Tuning a nanobody against ribosomal protein uS17

The target was uS17, a protein of the small ribosomal subunit. Its binding site lay across several strands and their neighboring loops, where aromatic and aliphatic side chains mix with arginines and lysines.

Target sequence: TNLFTFLKYKEKLPRYYKNIGLGFKTPKEATEGTYIDKKCPFTGNVSIRGRILSGVVTKMKMQRTIVIRRDYLHYIRKYNRFEKRHKNMSVHLSPCFRDVQIGDIVTVGECRPLSKTVRFNVLKVTKAAGTKKQFQKF

Starting nanobody: EVQLQASGGGLVQPGGSLRLSCAASGIDSIPEDMSWYRQAPGKQREVVATITLLGITVYQDSVEGRFTISRDMAKNTVYLQMNSLKPEDTAVYFCNALFGDRGDIEYWGQGTQVTVSS

Modelled complex:
Amino acid sequence: TNLFTFLKYKEKLPRYYKNIGLGFKTPKEATEGTYIDKKCPFTGNVSIRGRILSGVVTKMKMQRTIVIRRDYLHYIRKYNRFEKRHKNMSVHLSPCFRDVQIGDIVTVGECRPLSKTVRFNVLKVTKAAGTKKQFQKF
Amino acid sequence: EVQLQASGGGLVQPGGSLRLSCAASGIDSIPEDMSWYRQAPGKQREVVATITLLGITVYQDSVEGRFTISRDMAKNTVYLQMNSLKPEDTAVYFCNALFGDRGDIEYWGQGTQVTVSS
Repeated sequence: TNLFTFLKYKEKLPRYYKNIGLGFKTPKEATEGTYIDKKCPFTGNVSIRGRILSGVVTKMKMQRTIVIRRDYLHYIRKYNRFEKRHKNMSVHLSPCFRDVQIGDIVTVGECRPLSKTVRFNVLKVTKAAGTKKQFQKF
Repeated sequence: EVQLQASGGGLVQPGGSLRLSCAASGIDSIPEDMSWYRQAPGKQREVVATITLLGITVYQDSVEGRFTISRDMAKNTVYLQMNSLKPEDTAVYFCNALFGDRGDIEYWGQGTQVTVSS
């Protein structure tokens, strides 16, 4: 079996992938897939360091880039109350994360600037409870 | 200024349970996201669980199903219920609060030691 496995393996190109650590598992699609993404935290030349944030996917308008929403509270001293506000941010989405949909929860990690507005990479996707696949609008 | 007070660590046998708590103080100190991190000797600090403002929870794969993060908004306190503890859960646990209205400023609590050993 070892010789036969070796010969079959010789017909495939080796694939670089890495463990990013910090408690995040390298997805199976990163180790076994064929995509090429220099910005992928698992197969590219990008290291995750800095902040870890969570947010909800709101737009998937671009290849390998998504927009997430983060909600926060702002305290207004004059009225002694809180006002809910939000921020949108663009993050890189590696092809290894298949079937990501609007409404999904993502955990993102800070990395080097990948473009003018993208400084975070998706590290983990959590599907919303009871989520069914929906047709995306264009 | 925001201060975080973490407590609840200790020594426990494998299979045991602990409940960590972390209170944030200050009248304008309601954080948007609260998280638990842990750091074992010689390893990088890693996120264990996060609870968002909307109550959405996210867990590290190795603790999912065993740990539960929860939050009391009125007390501005986050909890980590740790069940079915394993020796690999041994670490210093830190709470973290993120304030989006201050440019995503993070505040860290003092660590609390959790040791799981027979």

Every structure and outcome here comes from prediction rather than measurement. Residues are numbered sequentially along each chain, not by an antibody scheme. Each round made substitutions in the template, the best nanobody so far.

Round 1 made G103→S in CDR3, where the glycine only grazed target R51 and K87. The substitution rendered the binder less potent in the prediction. The serine found no steady partner, and the nanobody shifted, losing packing on target Y72 and L22. The loop may depend on a backbone shape that glycine adopts more easily.

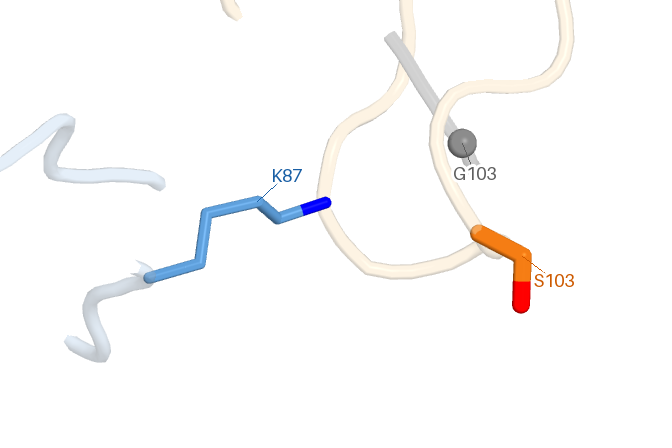
G103→S beside target K87, with the old residue in gray, the new one in orange and the target in blue. In every panel, a dashed line is a polar contact in that particular model; some don't hold up in repeat predictions, and the text doesn't count them.

Round 2 combined D33→A/L53→V. In CDR1, D33 lightly brushed target S54, while the binder's L53, in CDR2, lay against target Y72 and L73. The pair was predicted to be unfavorable. The binder moved, leaving A33 near target I52 and L53, and V53 against target F135. The shorter valine may have lacked leucine's reach, though either substitution could have caused the shift.

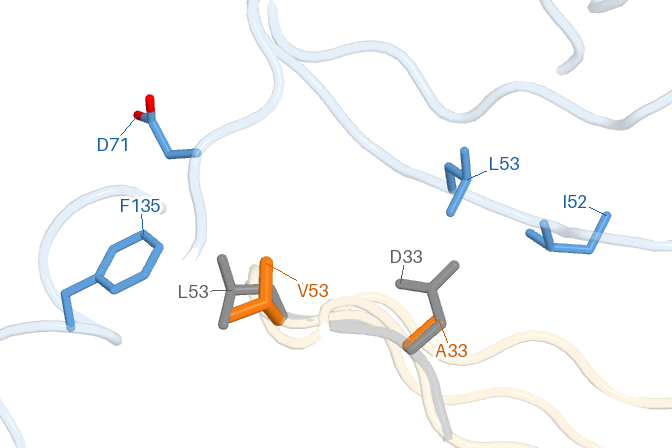
D33→A/L53→V with target I52, L53, D71 and F135, the old binder laid onto the new pose.

Round 3 tried E106→Q at a CDR3 residue resting on target R51. Predicted binding was stronger, and the variant became the template. Glutamine kept that contact, and binder D104 also settled against R51, although packing on target L22 and H74 was reduced. The glutamate had formed no salt bridge, so a neutral amide plausibly filled the same space at a lower cost in shedding water.

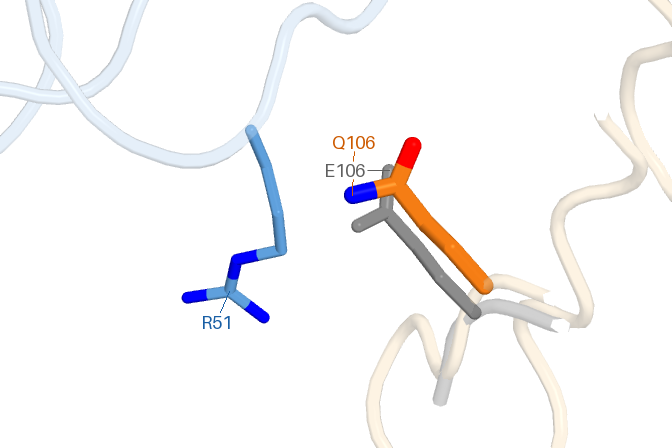
E106→Q next to target R51.

Round 4 made I56→L in CDR2, where isoleucine leaned on target I105. Set against the template, this variant was a stronger binder in the model, and it was carried forward. Leucine still met I105, while binder Y59 lost its backbone hydrogen bond to target K124. Branching farther from the backbone may fit this hydrophobic spot better, but the contacts alone do not explain the gain.

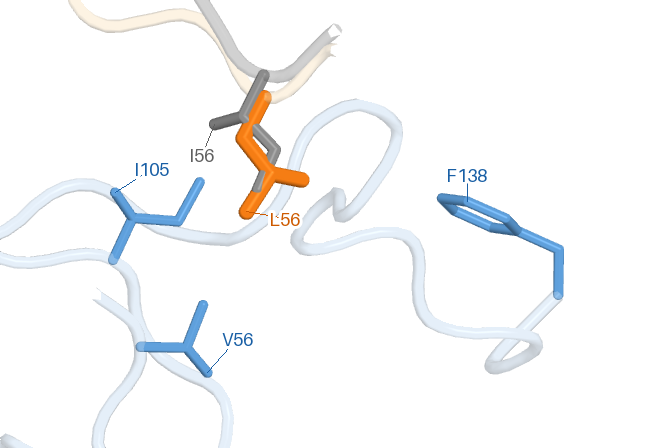
I56→L among target V56, I105 and F138.

Round 5 introduced L53→G/Y59→L in CDR2. The binder's L53 covered target D71, Y72 and L73, and Y59 scarcely reached target K124. Predicted affinity fell relative to the template. Glycine only skimmed the patch, while the L59 backbone hydrogen-bonded to K124. Lost hydrophobic packing is a likely cost, though neither substitution was tested alone.

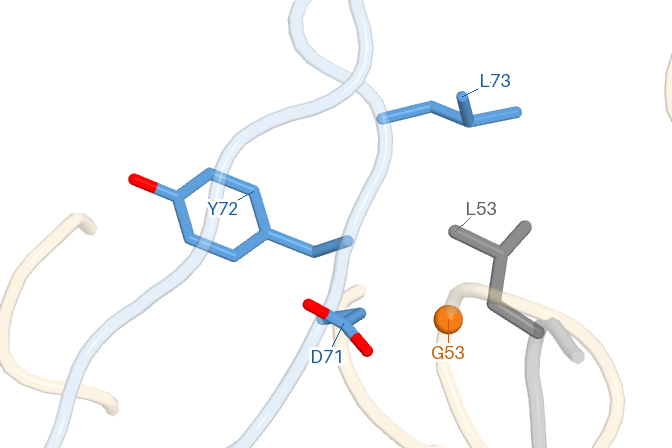
L53→G facing target D71, Y72 and L73.

Round 6 tested D33→T/D104→W. D33 sat loosely by target S54, while D104, in CDR3, lay against target R51 and formed salt bridges with R70 and K87. The pair rendered the binder far less potent in the prediction, and no reliable pose emerged. With no contacts to inspect, one can only infer that a bulky, uncharged ring might suit this basic cluster poorly.

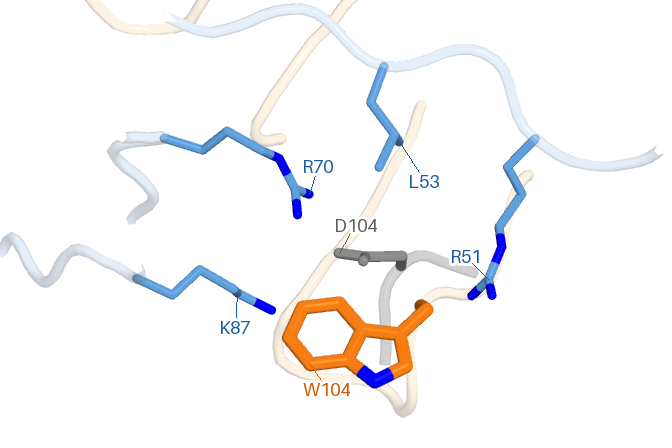
D104→W laid onto the earlier design's pose, with target R51, L53, R70 and K87.

Round 7 made L53→Y/Y59→L, replacing the leucine on target D71, Y72 and L73 and the tyrosine near target K124. The computed effect was unfavorable. Y53 reached the same patch, and L59 again made a backbone hydrogen bond to K124, so the contacts offer no clear explanation. Since round 5 also included Y59→L, that substitution could have contributed to both losses.

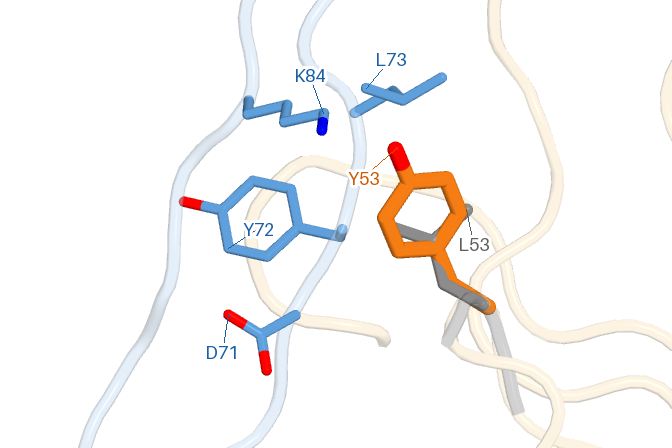
L53→Y with target D71, Y72, L73 and K84.

Round 8 used D104→E to lengthen the acid that touched target R51 and paired with R70 and K87. Modelled binding was weaker. Glutamate made neither salt bridge, and binder L98 and G100 lost their holds on target L53 and K87, although binder D33 picked up R70. The charge was unchanged, so side-chain length probably mattered.

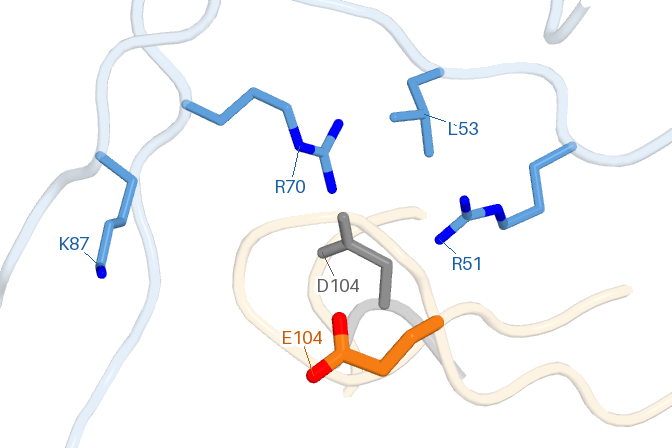
D104→E amid target R51, L53, R70 and K87.

Round 9 combined E32→S/G100→A. In CDR1, E32 lay against target R70 and Y72 and formed a salt bridge with R70. In CDR3, the G100 backbone hydrogen-bonded to target K87. Compared with the template, the variant was predicted to be a stronger binder, and it took over that role.

Serine stayed on Y72, and alanine added packing on the same ring while keeping the K87 bond. Binder Q44 and Y59 gained hydrogen bonds to target L22 and K124, respectively. A closer fit around Y72 may have outweighed the lost salt bridge, but the credit belongs to the pair.

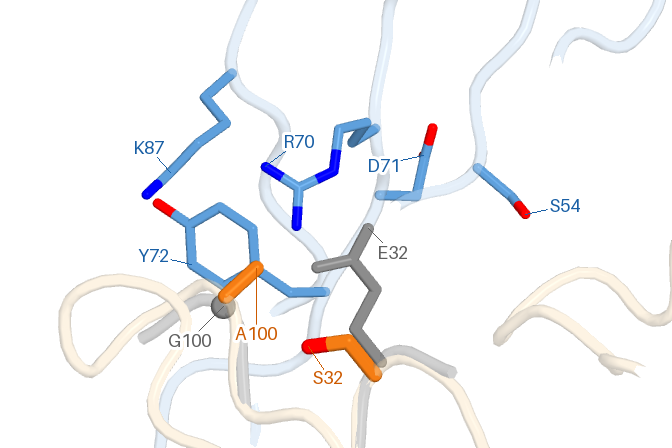
E32→S/G100→A with target S54, R70, D71, Y72 and K87.

Round 10 made D28→E/L53→E. D28, in CDR1, rested on target Y75, and the binder's L53 on target D71, Y72 and L73. Expected affinity fell. E28 kept Y75, and E53 stayed on Y72 and L73, hydrogen-bonding to the latter's backbone, but binder S32 slipped off Y72. Partly burying a charge at position 53 may have cost more than the new bond returned.

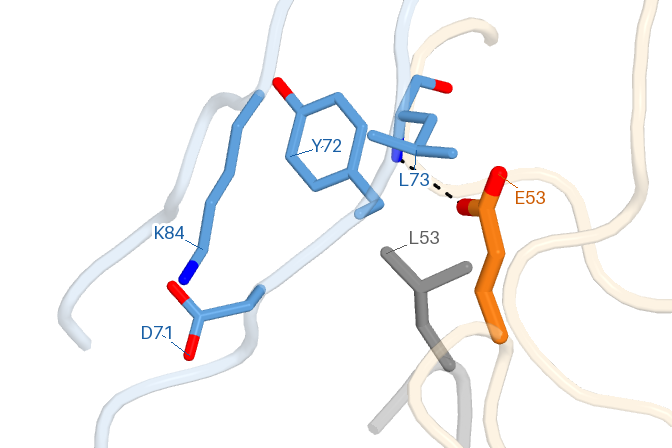
L53→E beside target D71, Y72, L73 and K84.

Round 11 tried S32→E/V58→A, where S32 touched target Y72 and V58, in CDR2, lay along target K124. These substitutions made the modelled binder far less potent. Glutamate recovered its salt bridge to target R70, but A58 left K124 and only brushed target T107 and T126. Valine's packing against the lysine may have been valuable, though its loss cannot be separated from the reversal at position 32.

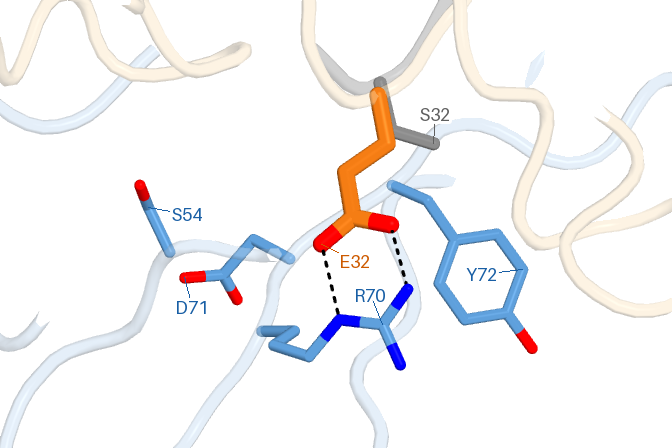
S32→E with target S54, R70, D71 and Y72.

Round 12, D104→G, removed a side chain that now lay against target R51 and L53 and paired with R70. The prediction was unfavorable. Glycine barely reached R51, and binder A100 lost its bond to target K87. Binder D33 again took up R70, apparently without making up for the missing aspartate.

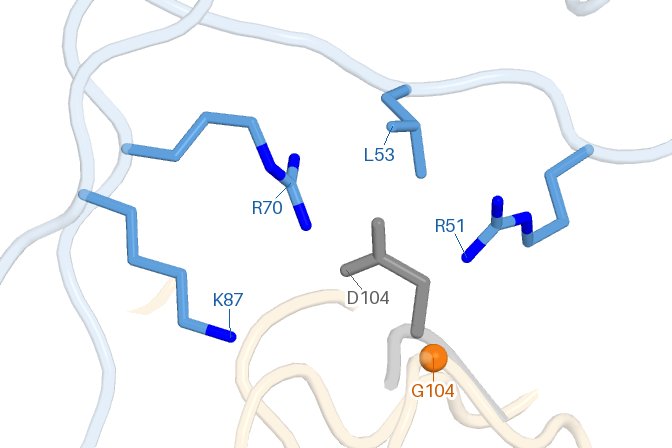
D104→G near target R51, L53, R70 and K87.

Round 13 made I30→V in CDR1, where isoleucine nestled against target L73 and F82. Predicted binding was about the same, and the template kept I30. Valine reached both partners, suggesting that the extra carbon added little.

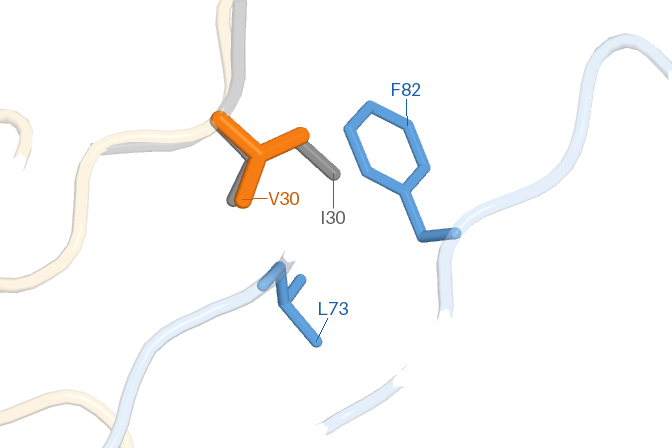
I30→V against target L73 and F82.

Round 14 paired D33→N/A100→G. D33 grazed target S54, while A100 touched target Y72 and hydrogen-bonded to K87. Set against the template, the variant was a far weaker binder in the model. The pose moved, and neither new residue held a steady contact. Earlier templates had tolerated G100, which casts suspicion on D33→N or the combination without settling the matter.

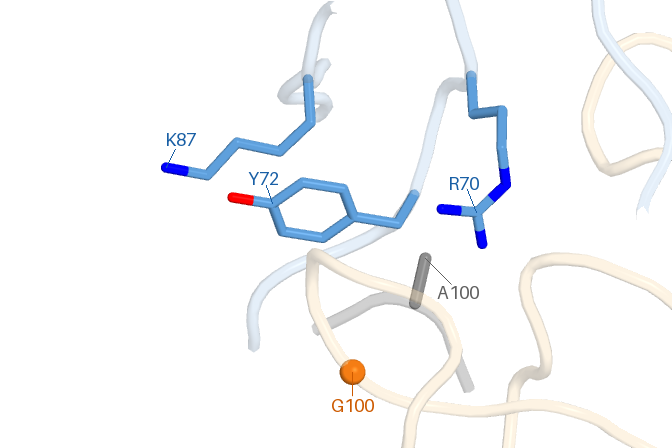
A100→G with target R70, Y72 and K87.

Round 15 tested I27→A at a CDR1 position in only faint contact with target F82. Computed affinity stayed roughly level, and the template was unchanged. Alanine was similarly peripheral, which probably explains the tolerance. Binder Q44 lost its contacts with target L22 at little apparent cost.

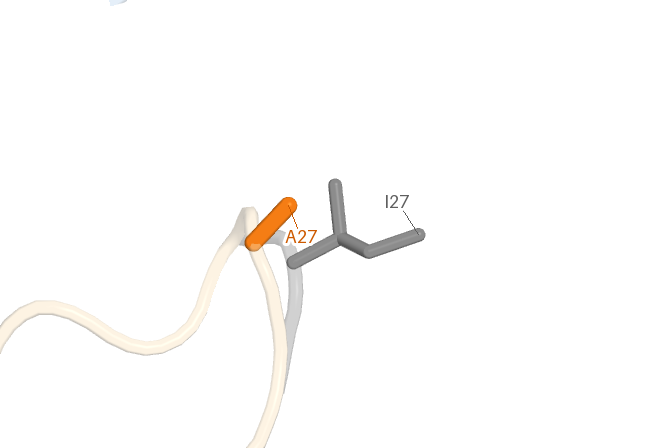
I27→A, with no target residue close enough to be drawn.

Round 16 made D33→P/L56→H, changing the aspartate near target S54 and the leucine on target I105. The pair rendered the binder far less potent in the prediction. In a shifted pose, P33 met target V56 and I105, while H56 moved to target R69. Proline may have distorted CDR1, and polar histidine may have been a poor match for I105.

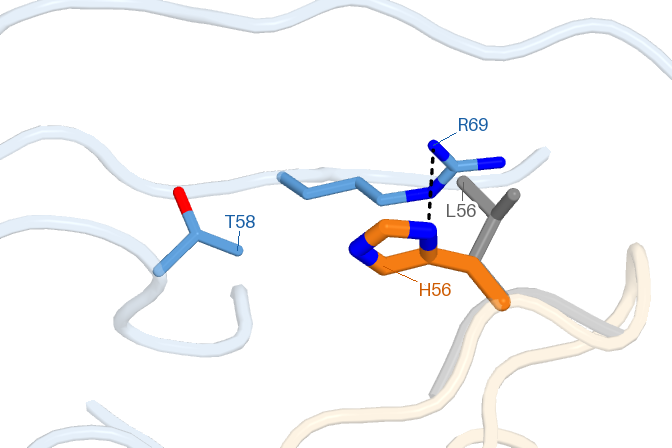
L56→H with target T58 and R69, the old binder laid onto the new pose.

The best design was the template established in round 9. It carried E32→S/I56→L/G100→A/E106→Q and was predicted to bind far better than the starting nanobody.

Final sequence: EVQLQASGGGLVQPGGSLRLSCAASGIDSIPSDMSWYRQAPGKQREVVATITLLGLTVYQDSVEGRFTISRDMAKNTVYLQMNSLKPEDTAVYFCNALFADRGDIQYWGQGTQVTVSS

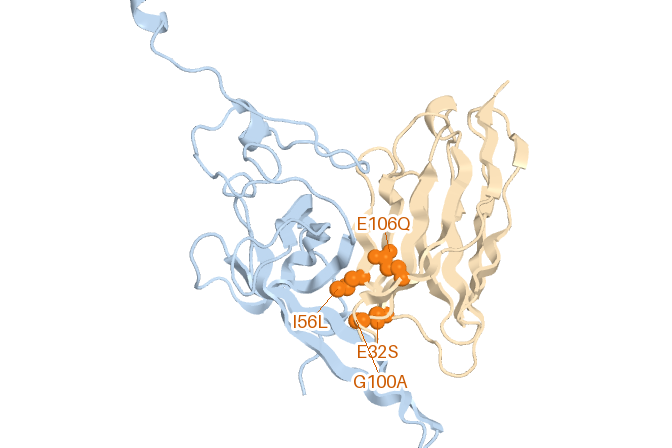
The final complex, with the target in pale blue, the binder in pale orange and the side chains that differ from the start as orange spheres.

The predictions favor a binder that surrounds target Y72 and L73 with small or aliphatic side chains: serine at 32 together with alanine at 100, leucine at 53, and isoleucine or valine at 30. At the target's basic cluster of R51, R70 and K87, they favor aspartate at binder position 104, with glycine at 103 and neutral glutamine at 106. Leucine at 56 suits target I105. In the final model, binder V58, Y59 and D61 held target K124, and framework residues E46 and V47 met the target loop from L22 to F24.

The predictions argue against lengthening or removing the binder's D104 side chain, or putting serine at 103. Paired substitutions suggest, less firmly, avoiding replacements for binder L53 and Y59, histidine at 56 and alanine at 58. They also favor leaving binder D33 alone: it hardly touched the target, yet every pair that changed it shifted or lost the pose.